# Designing a minibinder against oxidoreductase YdbC

The target is oxidoreductase YdbC: MSTFALGGDLRVNRIGFGTMRLAAPPEPGTDPGMGHIWRAPADRDAAVAVLRRAVELGANLIDTADSYALGENEELVAAALRPYREDVVVATKVGVVRPGPLEWVPLGHPAYLRQQAELSLRRLGLDRIDLLQLHRIDPNVPLADQIGALKQLVDEGKVRHIGLSEASVAQLREAAAITPIASVQNLYNLGDRHHEDVVDYAAAQGIAFIPFFPVAMGAHAAPDGPVAAVAAEVGATPAQTALAWLLRRSPTVLPIPGTTSLAHLEENLAAARVTLNDEQFERLSAVAPPVVAA

The starting binder is: EDELSPAAEALLARMMAKLAAEADDDDEDDADDQIFQLMKQVVRAENDGDGDSDSVEQFMKRYNVNGEDAKKILKQLLLMF

The two are predicted to dock like this:
Amino acid sequence: MSTFALGGDLRVNRIGFGTMRLAAPPEPGTDPGMGHIWRAPADRDAAVAVLRRAVELGANLIDTADSYALGENEELVAAALRPYREDVVVATKVGVVRPGPLEWVPLGHPAYLRQQAELSLRRLGLDRIDLLQLHRIDPNVPLADQIGALKQLVDEGKVRHIGLSEASVAQLREAAAITPIASVQNLYNLGDRHHEDVVDYAAAQGIAFIPFFPVAMGAHAAPDGPVAAVAAEVGATPAQTALAWLLRRSPTVLPIPGTTSLAHLEENLAAARVTLNDEQFERLSAVAPPVVAA
Amino acid sequence: EDELSPAAEALLARMMAKLAAEADDDDEDDADDQIFQLMKQVVRAENDGDGDSDSVEQFMKRYNVNGEDAKKILKQLLLMF
């Protein structure tokens, strides 16, 4: 599997693992509000097995967040992976508060960001978080104050690298003027190219671009559609083909597909061995409608 | 206090449940994927007036949500990641 030097010094395989879905989905017949990434999985051993298998298969970038199951997702990562292998890179997030099961509210107050980073250190069982991402920029707090809070954690040796999530090029430039930025995690896939300028900016700056929702293709995954056609040509699934496209789109793109299924996990990691030629890549690149410039 | 209407809360809960659950292999997620894509179109039309007005209008009538509701729902769904 090809690799990338996250922040210049943390070598990761270019397909990582996102832990969001390890938090429990709503159970049928239960209050849906109580199940929206609000609770730890009912089958903790199965979730641990998926995490361990992901690392065994080469996903050494593990992405989580303090908001996932109100921190229980971070505890699950620790339970599965401690003592951490030297090459495992743990990324987490701060800056979103959960007042209720349907509520996700950006909160960028420096005291909150610091407290949550300290709690993440405890839950993960780490002395230093490898990558701490500002989960969302709080529009009611100056960006410099939010980035400054994360920079203080780096200066104290509690965080190695800083990233942003759902950030524009302008916001990345502003943050980078304050402190080095190692990553940006935005919505991006074959069917949603809204952040294509951020993909290109990240490549030019040596910043990791972490697409969330990387395999969502919508109607483009239809059996008679162009993704299915390329998938057949390369002997891969549509999901593997979507991941291969992301990997080819830019050398700094690091997909973090998540799953609760060992079979889907193996399928996702096997996408690293799918090769697209120039013609196949161009056909896939043409699938999405044109992005209206911002 | 910008509370979601009951219809918008129901749609949010439906879409959060879908996004939290892993999609079955190739089965019955097309309708919910279409709702997600239409919601993005509604938000884009609200912000810059550059959407398919018939599809956007039919979506808002079908689910009893307006453009502001669609913005709130999409924002909440994206925060899950």

Every structure and binding outcome here comes from computation, not experiment.

## 1. L79P

What does proline do at L79, in helix 4 of a starting binder that has no reliably modelled position on the target?

Predicted affinity falls, so the starting design remains the parent, the best design so far. The mutant cannot be placed either, leaving no contacts to interpret, though proline may disrupt the helix.

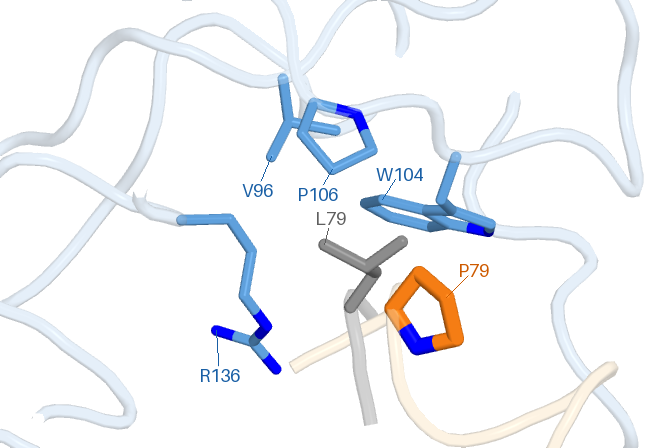
L79P near target V96, W104, P106 and R136, with the old side chain gray, the new one orange and target residues blue. Throughout, dashed lines are the polar contacts of just the one model drawn; only those that persist from model to model count as bonds in the text.

## 2. A13N and M80L

How does the binder respond to A13N in helix 1 and M80L in helix 4, where the original contacts are likewise unknown?

The pair lowers predicted affinity and is dropped. The binding geometry stays uncertain, and neither substitution can be singled out as the cause.

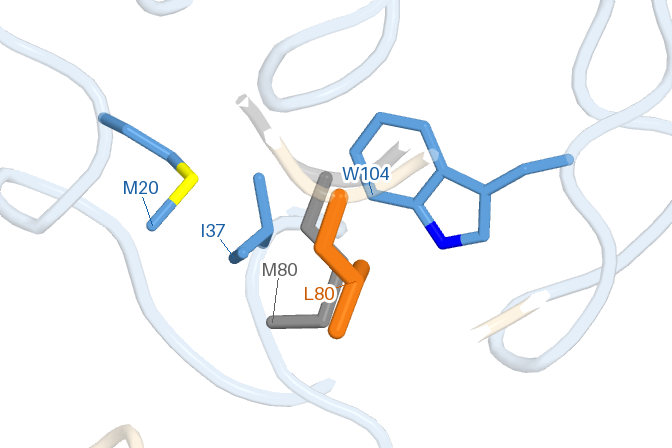
M80L beside target M20, I37 and W104.

## 3. L19N, E22M and F81W

What happens when the still unplaced parent takes L19N in helix 1, E22M in the following loop and F81W at its C-terminus?

Predicted affinity falls, and the parent stays. With no dependable model of this complex, contacts offer no explanation.

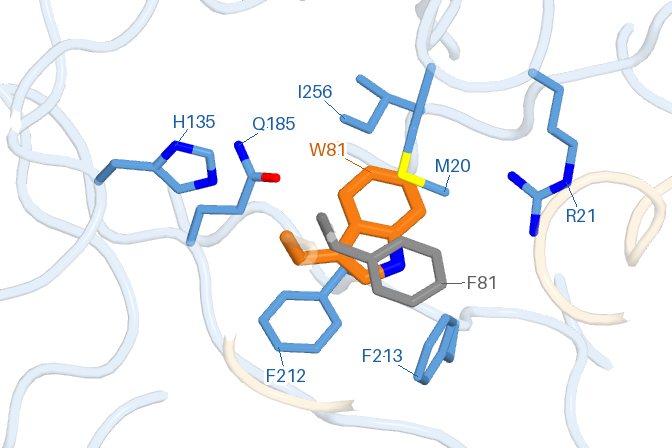
F81W among target residues including M20, H135, F212 and F213.

## 4. L79I

Does it matter if binder L79, still without defined contacts, becomes its isomer isoleucine?

Predicted affinity rises, and this mutant becomes the parent. The binder now has a defined position: I79 rests against target V96, W104, P106 and R136, and its backbone hydrogen-bonds to target H135. An aliphatic side chain plausibly suits this largely nonpolar patch, but leucine is aliphatic too, so isoleucine's advantage may depend on the surrounding sequence.

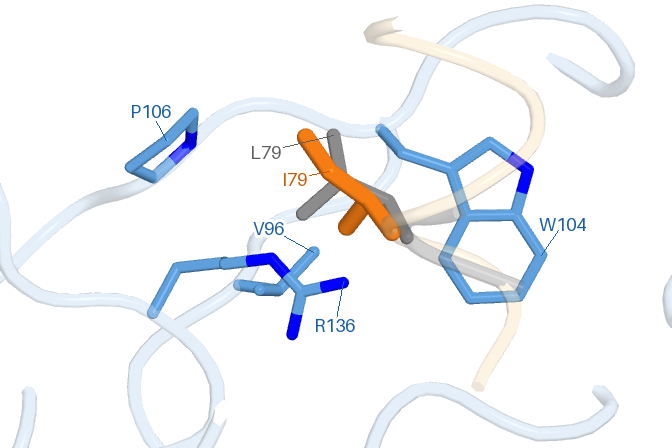
L79I with target V96, W104, P106 and R136.

## 5. M16Q

Binder M16, in helix 1, lies against target L102 and W104. What comes of replacing it with glutamine?

The substitution raises predicted affinity and is kept. Q16 hydrogen-bonds to the backbone of target L102, while elsewhere binder D33 gains a hydrogen bond to the backbone of target G218. Glutamine has roughly methionine's reach, and its amide probably helps by satisfying an exposed backbone group in the target loop.

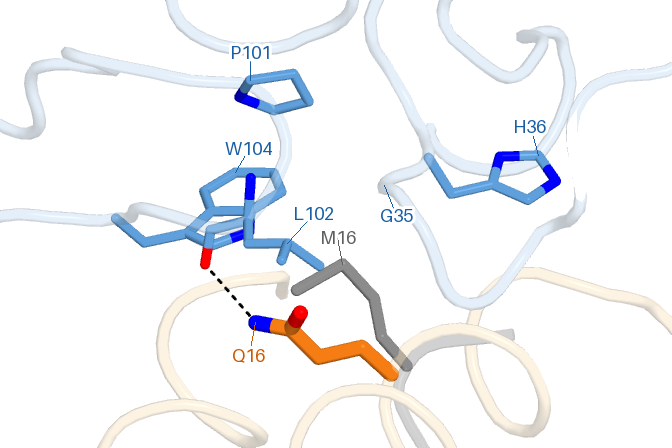
M16Q near target G35, H36, P101, L102 and W104.

## 6. E22D, L78V and F81H

Binder E22 hydrogen-bonds to target T259, T260 and H264. L78, in helix 4, touches target L187 and F212, and the terminal F81 touches target M20 and F212. How do E22D, L78V and F81H fare together?

Predicted affinity falls sharply, and all three are discarded. The binder can no longer be placed reliably. Shrinking one hydrophobic neighbour of target F212 while making another more polar may undo an anchor, though this mutant cannot separate the effects.

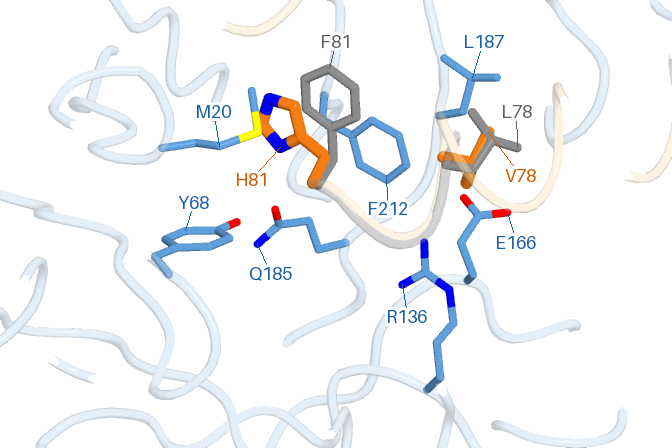
F81H and L78V amid target residues including M20, Y68, L187 and F212.

## 7. E22D and L74F

What if E22D, which shortens the binder's link to target T259, T260 and H264, is paired with L74F, at a helix 4 position with no lasting target contact?

Predicted affinity rises, and both carry forward. D22 keeps hydrogen bonds to target T259 and the T260 backbone, F74 grazes target L187, and binder K40 gains contact with target D192. The shorter acid appears sufficient for this polar loop, but either substitution could account for the gain.

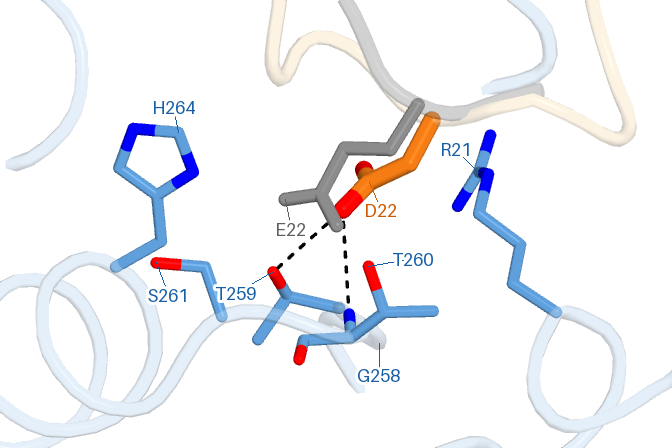
E22D beside target residues including T259, T260, S261 and H264.

## 8. M80S

Binder M80 leans on target W104 and uses its backbone to hydrogen-bond to target Y68. What does serine do here?

A steep fall in predicted affinity follows, so methionine stays. The mutant loses its well-defined position on the target. Serine is probably too small and polar to cover the tryptophan ring, and it may also loosen the end of helix 4.

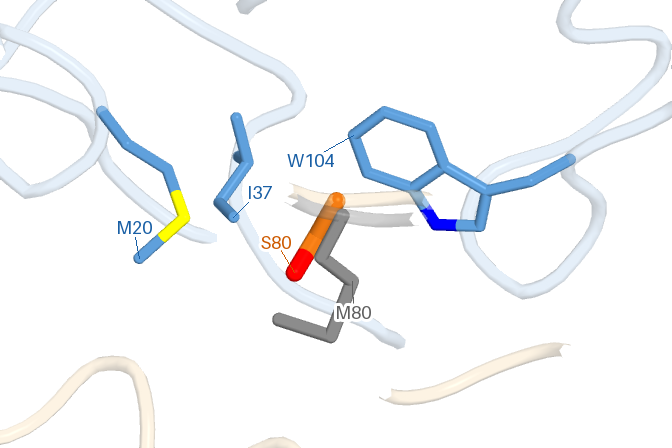
M80S with target M20, I37 and W104.

## 9. A23E, I79L and F81H

The binder's loop residue A23 brushes target H264, I79 fills the patch around target W104, and F81 meets target M20 and F212. What follows from combining A23E, I79L and F81H?

Predicted affinity falls a long way, leaving the parent in place. L79 and H81 keep their predecessors' partners, and the E23 backbone adds a hydrogen bond to target H264. These contacts do not explain the loss, although histidine may be too polar for its surroundings.

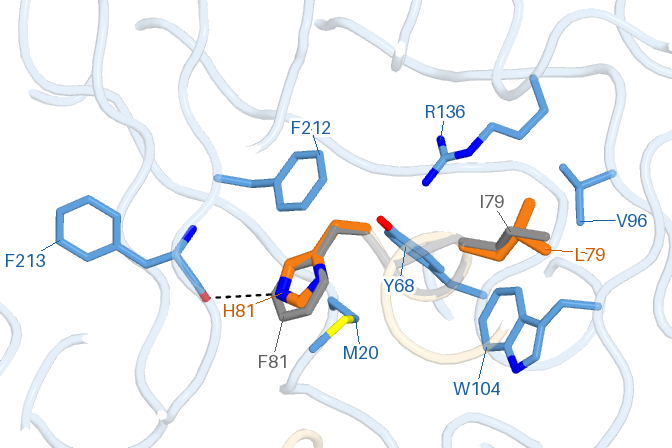
F81H and I79L among target residues including M20, V96, W104 and F212.

## 10. D2L and L19V

Near the binder's N-terminus, D2 has no consistent partner, while L19 in helix 1 contacts target P214 and V215. What is the effect of D2L with L19V?

Together they raise predicted affinity and give the new parent. L2 settles against target E103, and binder Q16 adds packing against target L102. V19 loses target V215 but keeps P214 and a backbone hydrogen bond to R21. The added packing may outweigh that loss, though neither substitution is tested alone.

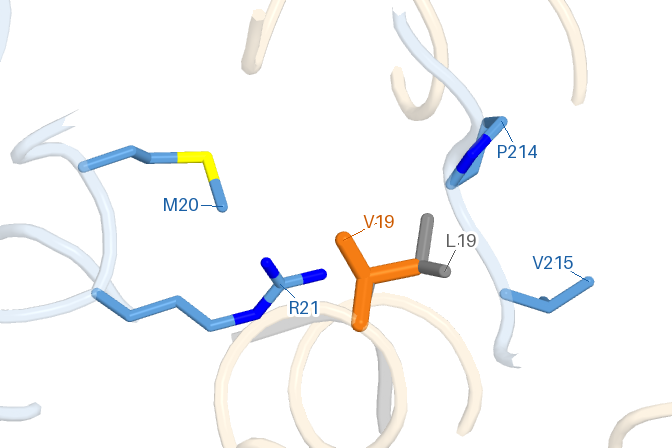
L19V near target M20, R21, P214 and V215.

## 11. L2F and R44L

Binder L2 now touches target E103, whereas R44 in helix 2 makes no persistent contact. Where do L2F and R44L take the design?

Predicted affinity falls, and neither is kept. L44 reaches target H194, but F2 has no stable partner. Losing the E103 contact could be responsible, as could removing a positive charge near target D192.

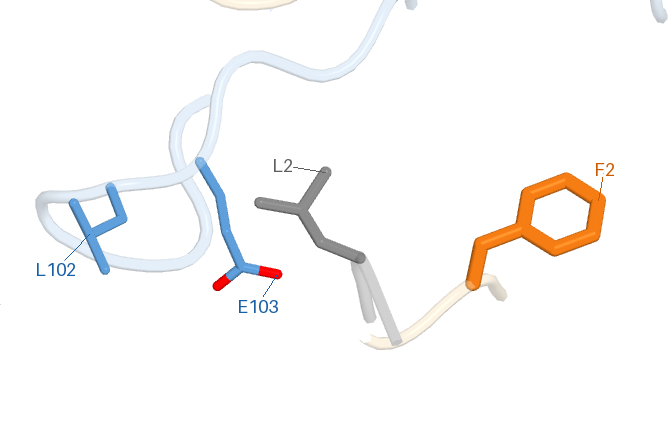
L2F beside target L102 and E103.

## 12. S55A, F59L and I79L

S55 and F59, in binder helix 3, have no regular contact with the target, while I79 touches target V96, W104, P106 and R136. What do S55A, F59L and I79L do together?

Predicted affinity rises, and the parent takes all three. A55 and L59 remain off the interface, and L79 keeps isoleucine's contacts except V96. Binder A13 shifts from target G33 to M34, and binder F81 loses target F213. These changes do not readily explain the gain. The helix 3 substitutions might act through the binder's fold, so the result does not show that leucine itself beats isoleucine.

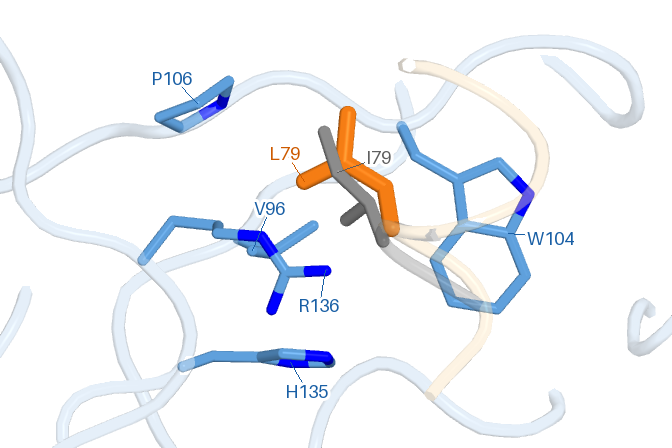
I79L with target V96, W104, P106, H135 and R136.

## 13. A23E and F81H

Binder A23 skims target A216 and H264, and F81 nestles against target M20, F212 and P214. How does this parent respond to A23E and F81H?

Its predicted affinity falls, so the pair is set aside. E23 only brushes H264, H81 retains phenylalanine's partners, and binder A13 moves from target M34 back to G33. With contacts so similar, the cost may lie in side-chain chemistry.

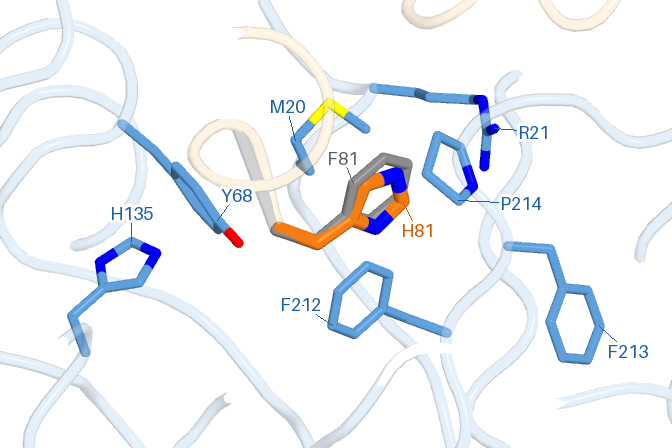
F81H near target residues including M20, Y68, F212 and P214.

## 14. F81H

What does F81H do alone, replacing the ring that sits against target M20, F212 and P214?

Predicted affinity falls sharply, and phenylalanine stays. H81 keeps those neighbours and the backbone hydrogen bonds to target Y68 and K93, while binder A20 loses contact with target H36. The smaller, more polar imidazole likely matches this hydrophobic site poorly. The milder fall in mutant 13 suggests that A23E offsets some damage in this parent, for reasons the contacts do not reveal.

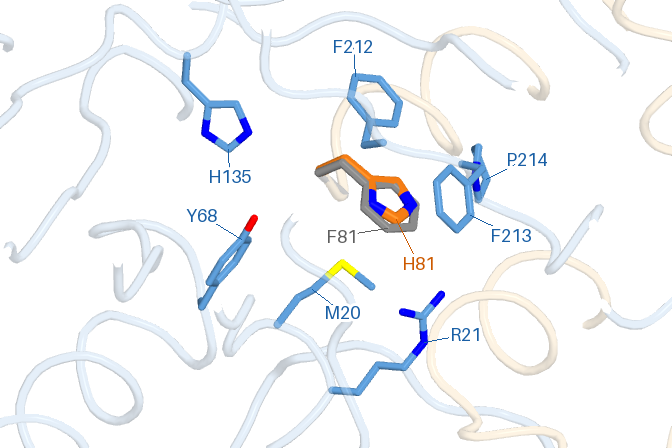
F81H surrounded by target residues including M20, H135, F212 and P214.

## What YdbC wants from a binder

The best design is mutant 12: ELELSPAAEALLARMQAKVAADADDDDEDDADDQIFQLMKQVVRAENDGDGDSDAVEQLMKRYNVNGEDAKKIFKQLLLMF

It carries D2L, M16Q, L19V, E22D, S55A, F59L and L74F, with position 79 back at leucine. Its predicted affinity is far above that of the starting binder, and its interface is modelled with confidence.

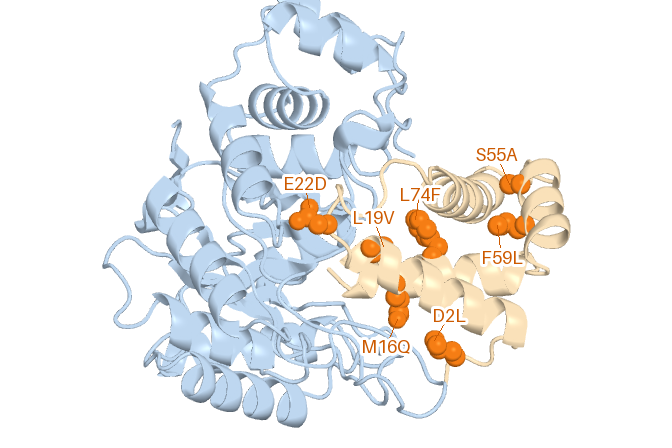
The final complex, with the target pale blue, the binder pale orange and side chains that differ from the start as orange spheres.

The predictions favor a hydrophobic C-terminal anchor. Binder L78 meets target L187, F212 and P214; leucine or isoleucine at 79 and methionine at 80 cover target W104; and F81 lies against target M20, F212 and P214. The backbone of this stretch hydrogen-bonds to target Y68, K93, H135 and R136.

Around that anchor, they favor polar side chains with specific partners: glutamine at 16 for the target's L102 backbone, and an acid at 22 for its T259, T260 and H264. In the final model, binder K40 and R44 also form salt bridges with target D192. Nonpolar contacts extend the interface, with binder L2 on target E103, and binder V19 and F36 on target P214.

The clearest things to avoid are proline at 79, serine at 80 and histidine at 81, each of which lowers predicted affinity on its own. Substitutions that lose only in combination, such as L78V, L2F and R44L, are less certain liabilities.